# Interface changes in an antibody Fv against a PAAR domain protein

A loop isoleucine, ringed by heavy-chain side chains, marked the site on the target, a PAAR domain-containing protein from Enterobacterales. All structures and binding effects described here were computed, not measured.

Target sequence: MPVGHFLFQDDKTSCGGVITEGVSDHMHFGRLQACEDHSVTCGKHTGLFKIIGGLPDDFIHGRRIAGTLHSISTCPCRAEFVPSIYTDTYEFLPQQI

Starting Fv: VH: QVQLVQSGAEVKKPGSSVKVSCKASGGTISNSYVSWVRQAPGQGLEWMGWIRPIYDFTNYAQKFQGRVIITADESSNTAYMELNSLKSEDTAVYYCAKIEWIVGKGNPPDDVYVLGIWGQGTMVTVSS VL: DIVLTQTPLSLPVSLGDQASISCRSSQSLLNYRGYSSLHWYLQKPGQSPKLLIYKASNRLSGVPDRFSGSGSGTDFTLKISRVEAEDLGVYFCSQDDLLKGYTFGAGTKLELK

Predicted starting complex, target first:
Amino acid sequence: MPVGHFLFQDDKTSCGGVITEGVSDHMHFGRLQACEDHSVTCGKHTGLFKIIGGLPDDFIHGRRIAGTLHSISTCPCRAEFVPSIYTDTYEFLPQQI
Amino acid sequence: QVQLVQSGAEVKKPGSSVKVSCKASGGTISNSYVSWVRQAPGQGLEWMGWIRPIYDFTNYAQKFQGRVIITADESSNTAYMELNSLKSEDTAVYYCAKIEWIVGKGNPPDDVYVLGIWGQGTMVTVSS
Amino acid sequence: DIVLTQTPLSLPVSLGDQASISCRSSQSLLNYRGYSSLHWYLQKPGQSPKLLIYKASNRLSGVPDRFSGSGSGTDFTLKISRVEAEDLGVYFCSQDDLLKGYTFGAGTKLELK
């Protein structure tokens, strides 16, 4: 059963980058919620990259909500994200009976 | 309204390559996802991959990884799909399709991104 | 990987009949918000696919109300209350995930008896 985590400003990438942007009016525990097209740095390459991909049909202000199972960085590493707020999860569960 | 117009039909020999173009009009492809989907005669649809031209970023279906190259030229508003090492089983109609954001009117909001705009298709025939 | 299984593969009808097409997903498409990103397309002969129904049950603007979609999770149905000649063609269900890609059912050919 896969469990995804929502992502927030200041969350890290697997390559040592950092999400630098979030939605100003959507905060969880003082952290801005991240969406597709928000900016992210790379731990191995200079420059600013973007979150690409997001939860199917789940949006804040027209941007797909970012999640560990559905988003990667556009950096050359194609880095995955490391969540910092483990209680903010989403999942797709098989239904039994 | 956005329209996608593809290049014409092609006949190819096994082992060669094909490059199909998809030109958009009535809107830009830069900040879109442009997908390529093929359909073998009498069969269903098979997704090959997409490009997000503004980021020059691609995502390929595992089956086509290593054989497909999807590119875009933002200045000409055109996407391309190149398929290498052609085999007879690659004979198909190749479609480009653009994700369309449909603003929902439900409560709660039911917005969706779907493959809403399709090109006319390009028949590629691979025969010896 | 998600597999979408459509039944039947061929559905012969007379004009005016009710038609019912099933799509079953190998994994639940139900998300944490309670909806399923399962879509229905019609491909008429010689044409590219066109979207009819999105998120299982929502008709796209301009789609006649004789089309209805239902279902959630793993089992989905498209119904046509009174088949008209313009409804003939191949119907596909699909699911999409930008990183995992798009999955289509094999199609159901709606054709005259």

Binder residues carry H: (heavy) or L: (light), and target residues have no prefix. Numbering runs sequentially along each chain.

At the start, the heavy chain surrounded that isoleucine, Ile52, and reached Glu36 and Asp37, while CDR-H3 lay against Phe59 and Arg64. CDR-L1 met Asp57, Asp58 and the target's C-terminal stretch. Each step modified the parent, the best design up to that point.

## 1. H:Tyr55 and L:Ser28

Changing H:Tyr55 to Arg and L:Ser28 to Arg was predicted to be very harmful. The tyrosine had hydrogen-bonded to Asp37 and rested against Lys50 and Thr74, while the serine had bonded to the Leu93 backbone. No reliable pose emerged. Arginine may have been repelled by Lys50, although either change could have been responsible.

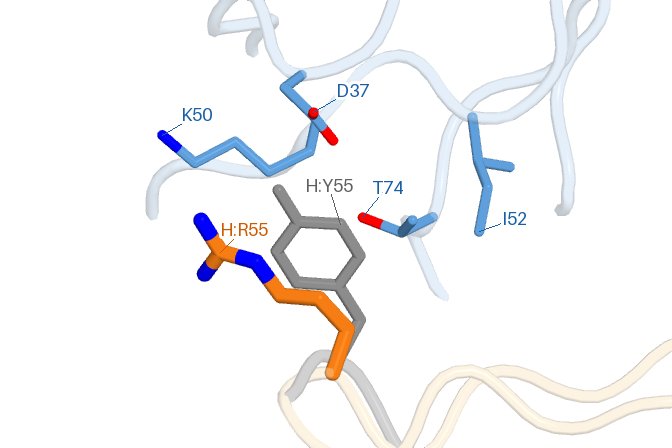
H:Tyr55 to Arg is overlaid on the parent pose near Asp37 and Lys50, with the old side chain gray, the new orange and target residues blue. The close-ups each come from a single predicted structure, whose polar contacts are dashed; a bond that most other predictions lack is treated as absent in the text.

## 2. H:Tyr113 and L:Asn31

The variant with H:Tyr113 to Lys and L:Asn31 to Arg ranked far worse and could not be placed confidently. The tyrosine had contacted Phe59, Arg64 and the Gly62 backbone, and the asparagine had touched Phe92. A positive charge beside Arg64 was a plausible liability.

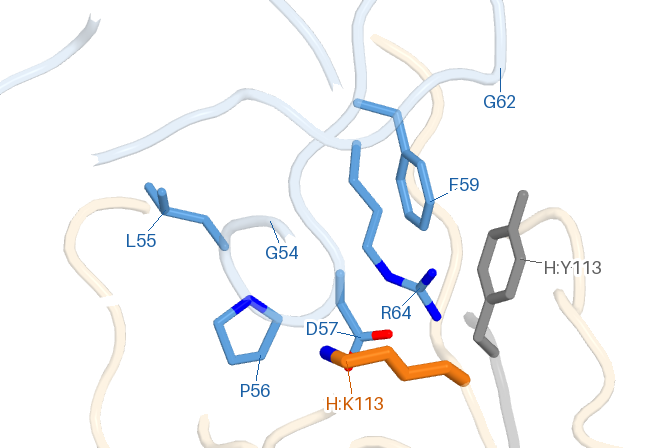
H:Tyr113 to Lys is overlaid on the parent pose near Phe59, Gly62 and Arg64.

## 3. H:Tyr55 and H:Pro109

The predicted effect of H:Tyr55 to Trp with H:Pro109 to Ser was positive, and both were carried forward. Tryptophan kept the Asp37 hydrogen bond and Lys50 contact, and lay against Asp37 instead of Thr74. Position H:109 made no lasting contact in either form. Elsewhere, H:Arg52 lost its Glu36 salt bridge and H:Asp111 left Phe59. A broader ring that still donates a hydrogen bond may have helped, but neither change was isolated.

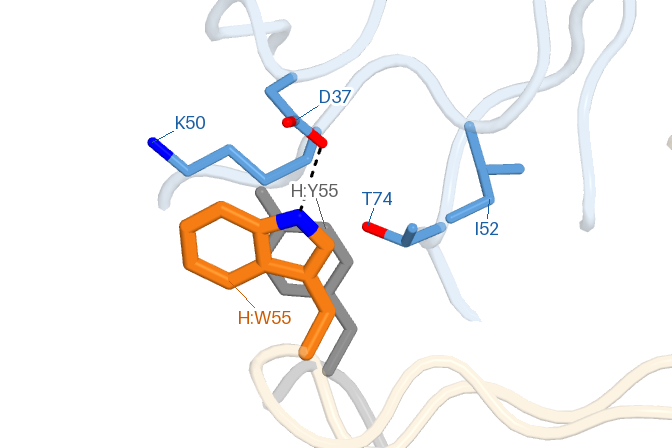
H:Tyr55 to Trp is shown with Asp37, Lys50 and Thr74.

## 4. L:Tyr35 and L:Leu98

Together, L:Tyr35 to Asn and L:Leu98 to Glu were computed to be strongly unfavorable, leaving the pose uncertain. The tyrosine had covered Asp57 and bonded to its backbone, which the shorter asparagine probably could not reach. The leucine had only grazed Glu36, Gly53 and Arg64.

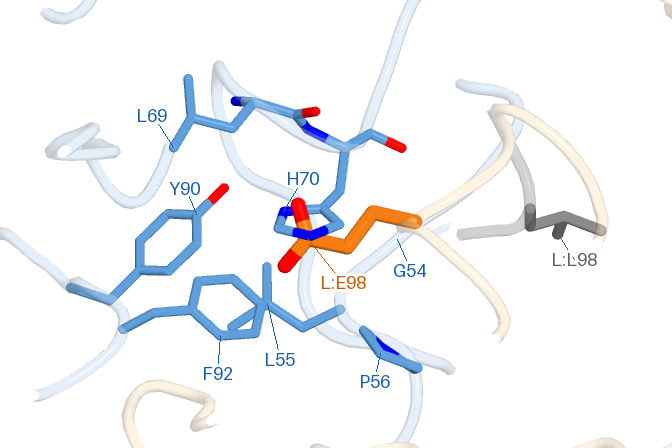
L:Leu98 to Glu is overlaid on the parent pose near Gly54, Pro56 and His70.

## 5. L:Ser28 and L:Tyr35

With L:Ser28 to Trp and L:Tyr35 to His, the Fv was expected to be a much weaker binder. The old side chains had hydrogen-bonded to the backbones of Leu93 and Asp57, respectively. Both hydroxyls were removed, a possible cause, though no dependable pose was available to check.

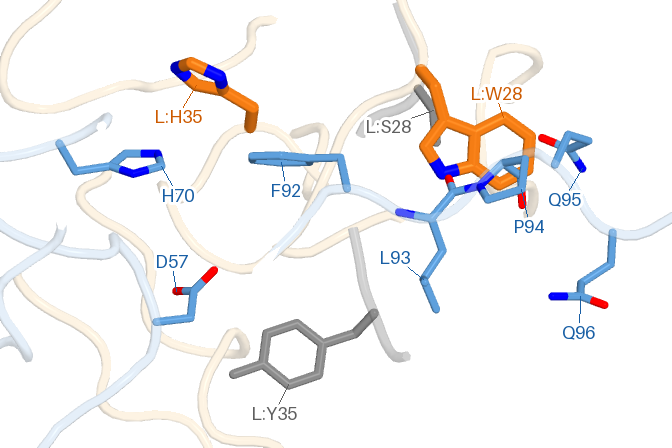
L:Ser28 to Trp and L:Tyr35 to His are overlaid on the parent pose near Leu93 and Asp57.

## 6. H:Thr58, H:Trp101 and L:Asp97

Combining H:Thr58 to Val, H:Trp101 to Tyr and L:Asp97 to Glu was predicted to be helpful and gave the new parent. Valine preserved the main-chain hydrogen bond to Arg78. The ring at H:101 shifted from Gly62 to Phe59, and L:97 lost a faint His70 contact. In addition, H:Asp111 regained Phe59, the H:Tyr113 backbone bonded to Asp57, and L:Asp96 formed a salt bridge with Arg64. This suggested better seating of both CDR3 loops, attributable to no single change.

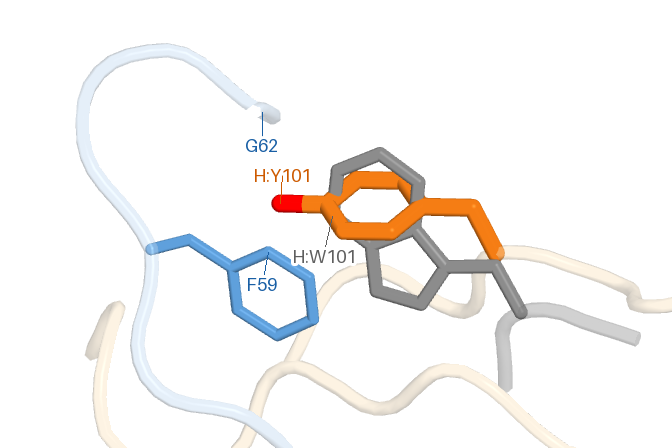
H:Trp101 to Tyr is shown with Phe59 and Gly62.

## 7. L:Tyr32 and L:Leu99

The predicted effect of L:Tyr32 to Val with L:Leu99 to His was strongly negative, and the pose was unresolved. The tyrosine had nestled against Phe6 and Tyr90 and hydrogen-bonded to Asp58, a span probably beyond valine. Histidine brought polarity where leucine had covered His70, Ser71 and Ile72.

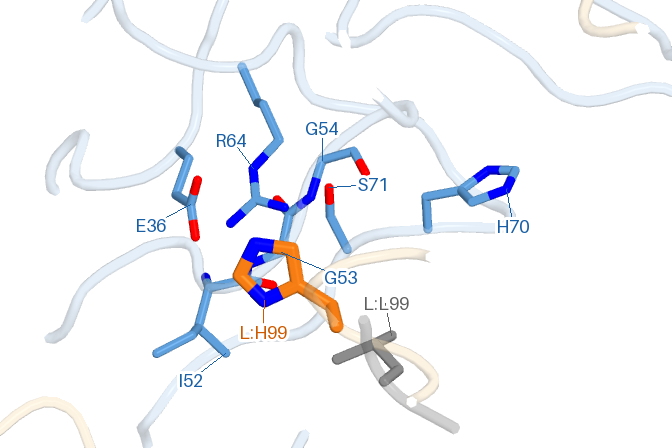
L:Leu99 to His is overlaid on the parent pose near Ile52, His70 and Ser71.

## 8. H:Tyr101, H:Val112 and H:Tyr113

A CDR-H3 variant with H:Tyr101 to Phe, H:Val112 to Phe and H:Tyr113 to His ranked far worse. The parent residues had together contacted Asp57, Phe59, Gly62 and Arg64. Phenylalanine may have crowded Asp57 where valine had fitted, but no trustworthy model showed this.

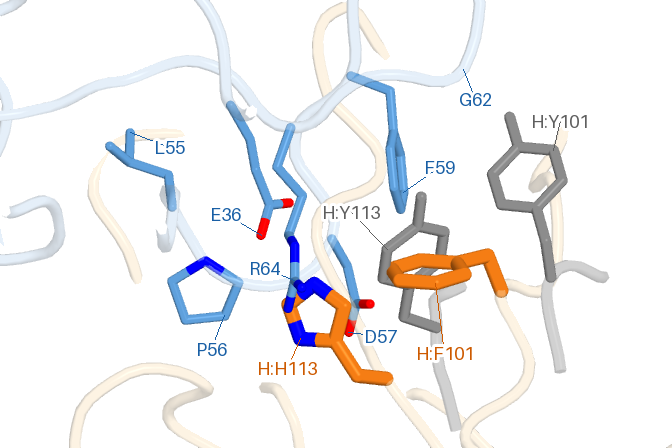
H:Tyr113 to His and H:Tyr101 to Phe are overlaid on the parent pose near Phe59 and Arg64.

## 9. H:Tyr113, L:Tyr32 and L:Tyr35

The set of H:Tyr113 to Leu, L:Tyr32 to Phe and L:Tyr35 to Pro was computed to be highly unfavorable, with no settled pose. It removed the hydroxyls that had bonded to the Gly62 backbone, Asp58 and the Asp57 backbone, respectively. Proline may also have distorted CDR-L1.

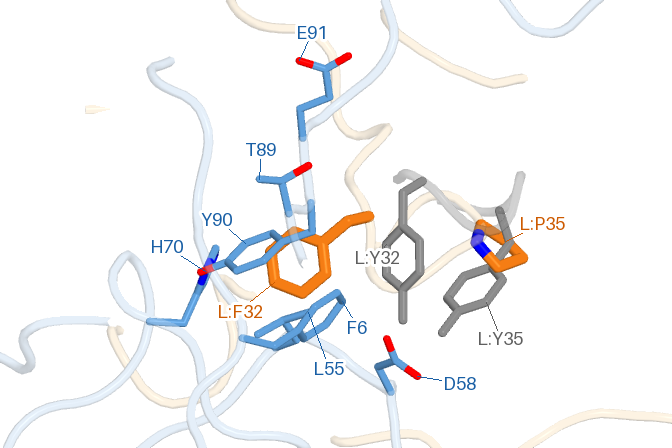
L:Tyr32 to Phe and L:Tyr35 to Pro are overlaid on the parent pose near Phe6, Asp58 and Tyr90.

## 10. H:Val58, H:Tyr113 and L:Tyr32

Changing H:Val58 to Pro, H:Tyr113 to Leu and L:Tyr32 to Gln was predicted to be very harmful, and the placement was doubtful. Proline lacks an amide hydrogen and may have disrupted the backbone bond to Arg78. The rings that had met Phe59 and Phe6 at H:113 and L:32 were also gone.

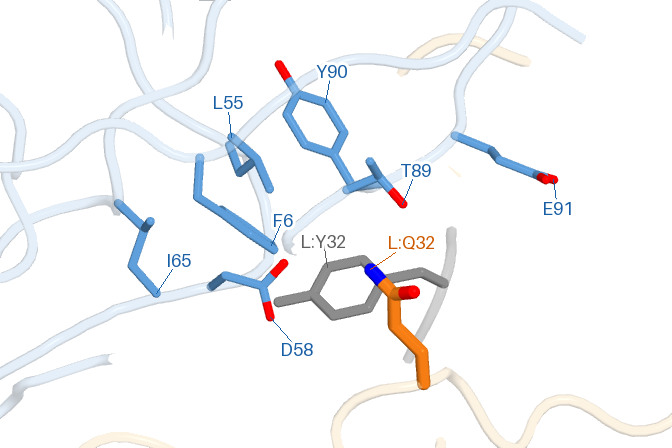
L:Tyr32 to Gln is shown with Phe6, Asp58 and Tyr90.

## 11. L:Tyr32 and L:Leu98

An Fv carrying L:Tyr32 to Thr and L:Leu98 to Lys was expected to be a far weaker binder. Its contacts could not be assigned reliably. Threonine was probably too short to fill the space by Phe6 and Tyr90, and lysine added positive charge where leucine had brushed Arg64.

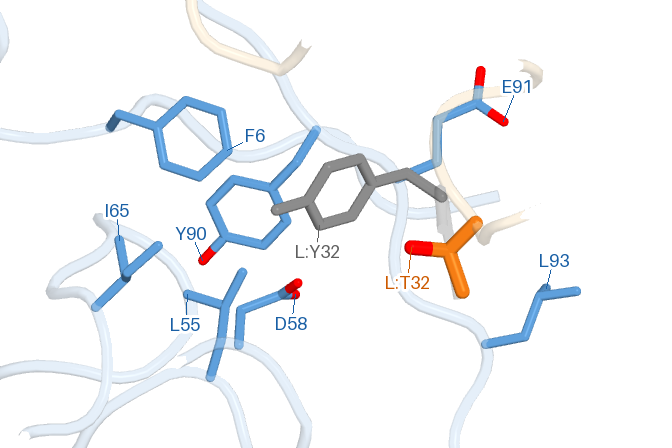
L:Tyr32 to Thr is shown with Phe6, Asp58 and Tyr90.

## 12. H:Phe57, L:Leu30 and L:Asn31

The combination of H:Phe57 to Tyr, L:Leu30 to Gln and L:Asn31 to Met ranked much worse, without a credible pose. The phenylalanine had sat among Ile52, Ile72, Thr74 and Arg78, while the light-chain pair had lain along Leu93 and Phe92. Added polarity at H:57 and L:30 may have disturbed nonpolar packing.

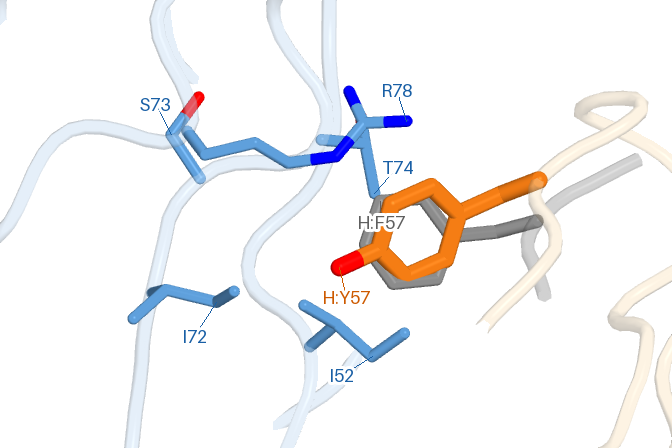
H:Phe57 to Tyr is shown with Ile52, Ile72, Thr74 and Arg78.

## 13. H:Phe57 and L:Ser37

Pairing H:Phe57 to Tyr with L:Ser37 to Gln had a large negative predicted effect and left the orientation unclear. Serine had hydrogen-bonded to Asp57, and glutamine may have been too long for that space. The new hydroxyl at H:57 was another possible cause.

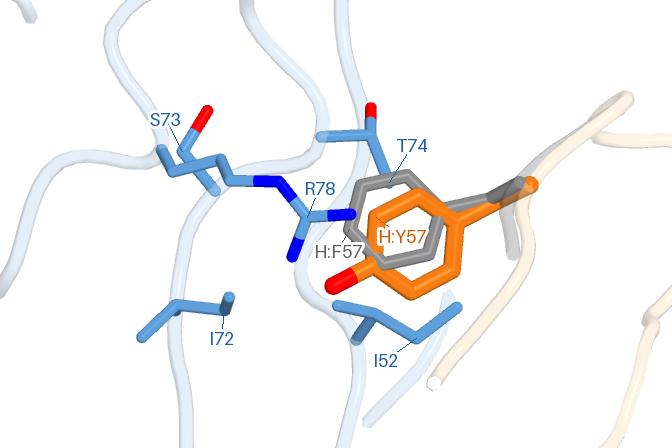
H:Phe57 to Tyr is overlaid on the parent pose near Ile52, Thr74 and Arg78.

## 14. H:Tyr33 and H:Trp55

Changing H:Tyr33 to Glu and H:Trp55 to Met was computed to be very unfavorable, and no firm pose resulted. The tyrosine had bonded to Glu36 and touched Ile52, so glutamate probably set like charges together. Methionine lacked the donor that tryptophan had offered Asp37.

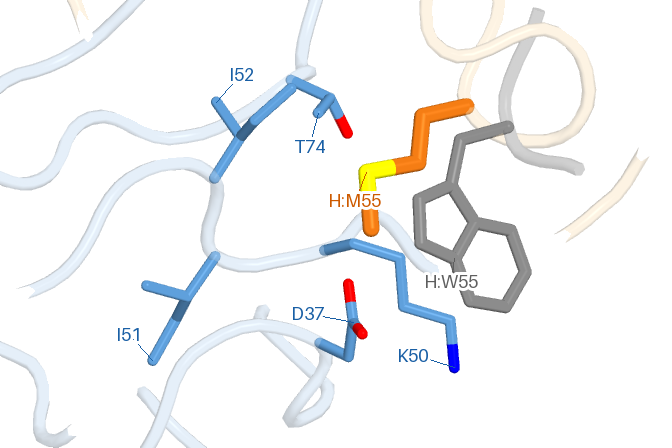
H:Trp55 to Met is shown with Asp37 and Lys50.

## 15. H:Tyr101 and L:Leu99

Introducing H:Tyr101 to Leu and L:Leu99 to Arg was predicted to be highly harmful. The complex was not modelled with confidence. Leucine gave up aromatic contact with Phe59, and a long, charged arginine likely fitted poorly against His70 and Ile72.

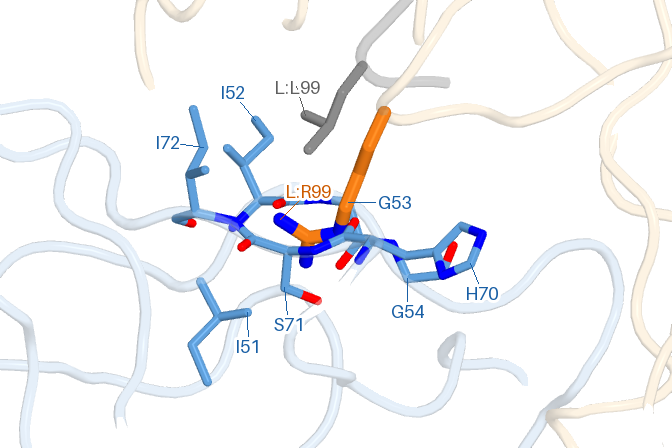
L:Leu99 to Arg is overlaid on the parent pose near Ile52, His70 and Ile72.

## 16. L:Leu30 and L:Tyr35

The variant with L:Leu30 to Phe and L:Tyr35 to Phe ranked far worse, with an indeterminate pose. The leucine had paired backbone to backbone with Leu93 and leaned on it. Extra bulk there, or loss of the tyrosine's bond to the Asp57 backbone, could have explained the drop.

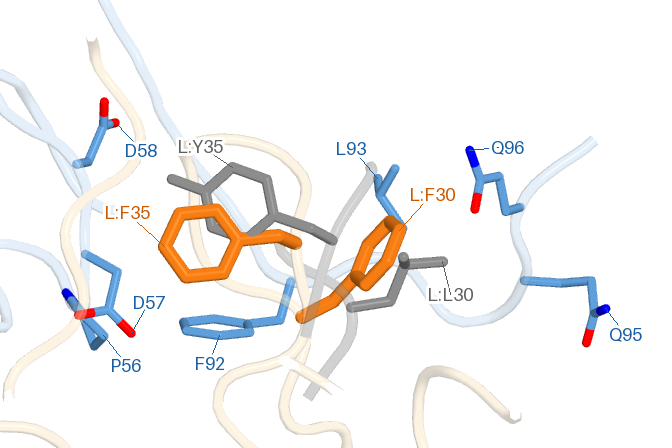
L:Leu30 to Phe and L:Tyr35 to Phe are overlaid on the parent pose near Leu93 and Asp57.

## 17. H:Asp110 and H:Tyr113

With H:Asp110 to Lys and H:Tyr113 to Glu, the Fv was expected to be a stronger binder and became the parent. Glutamate formed a salt bridge with Arg64 while keeping the Phe59 contact and the backbone bond to Asp57. It lost the Gly62 bond and sat near the like-charged Glu36, and L:Tyr32 lost its backbone pairing with Glu91. The salt bridge, unavailable to lysine, histidine or leucine, plausibly outweighed these costs. Position H:110 made no persistent contact, though an indirect contribution remained possible.

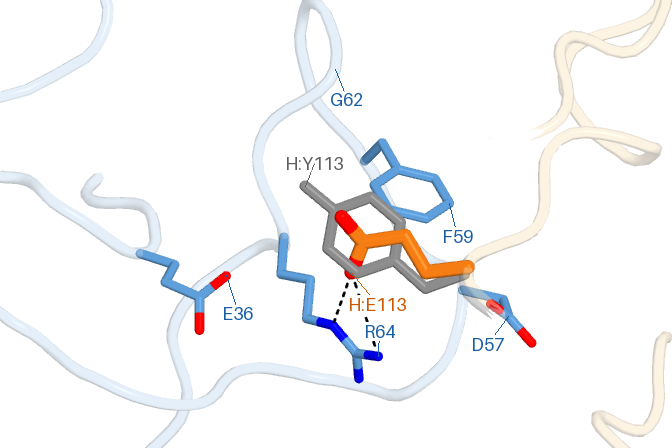
H:Tyr113 to Glu is shown with Glu36, Asp57, Phe59 and Arg64.

## 18. H:Phe57 and L:Ser37

The predicted effect of H:Phe57 to Tyr with L:Ser37 to Leu was strongly negative. Tyrosine hydrogen-bonded to Arg78 instead of packing against it, and leucine exchanged the Asp57 hydrogen bond for packing with Pro56 and Asp57. New bonds formed elsewhere to Gly53, Pro56 and Asp57, but H:Glu113 lost its bond to Asp57, and L:Ser28 and L:Leu30 lost theirs to Leu93. Nonpolar bulk against Asp57 may have shifted the interface.

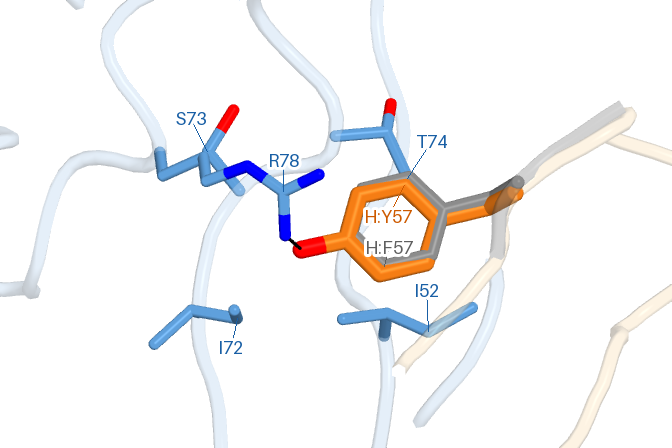
H:Phe57 to Tyr is shown with Ile52, Thr74 and Arg78.

## The resulting design and the target's preferences

The step 17 design was the best overall and ranked far better than the start, with a confidently predicted interface. It carried H:Trp55, H:Val58, H:Tyr101, H:Ser109, H:Lys110, H:Glu113 and L:Glu97.

Final Fv: VH: QVQLVQSGAEVKKPGSSVKVSCKASGGTISNSYVSWVRQAPGQGLEWMGWIRPIWDFVNYAQKFQGRVIITADESSNTAYMELNSLKSEDTAVYYCAKIEYIVGKGNPSKDVEVLGIWGQGTMVTVSS VL: DIVLTQTPLSLPVSLGDQASISCRSSQSLLNYRGYSSLHWYLQKPGQSPKLLIYKASNRLSGVPDRFSGSGSGTDFTLKISRVEAEDLGVYFCSQDELLKGYTFGAGTKLELK

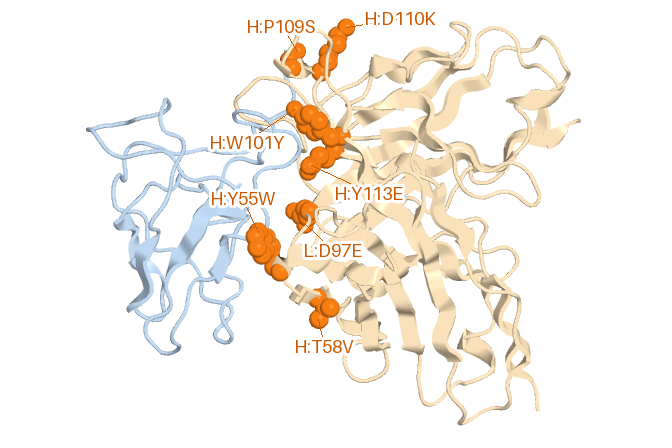
The final complex is shown with the target pale blue, the binder pale orange and side chains that differ from the start as orange spheres.

Because changes always came in groups, the preferences at individual positions remained inferences. The predictions favored enclosing Ile52 with H:Tyr33, H:Trp50, H:Phe57 and L:Leu99, and meeting Phe59 with H:Tyr101. At the acidic residues they favored aromatic hydrogen-bond donors: H:Tyr33 at Glu36, H:Trp55 at Asp37, L:Tyr35 at the Asp57 backbone and L:Tyr32 at Asp58. Charge was best matched locally, with H:Arg52 at Asp37, L:Arg33 at Asp58, and H:Glu113 and L:Asp96 at Arg64. Small serines at L:28 and L:37, with L:Leu30, held the bonds to Leu93 and Asp57.

The predictions disfavored variants that stripped rings or hydroxyls from the CDR-L1 tyrosines, enlarged those serines, added a hydroxyl to H:Phe57, made L:99 polar, or put positive charge near Lys50 or Arg64.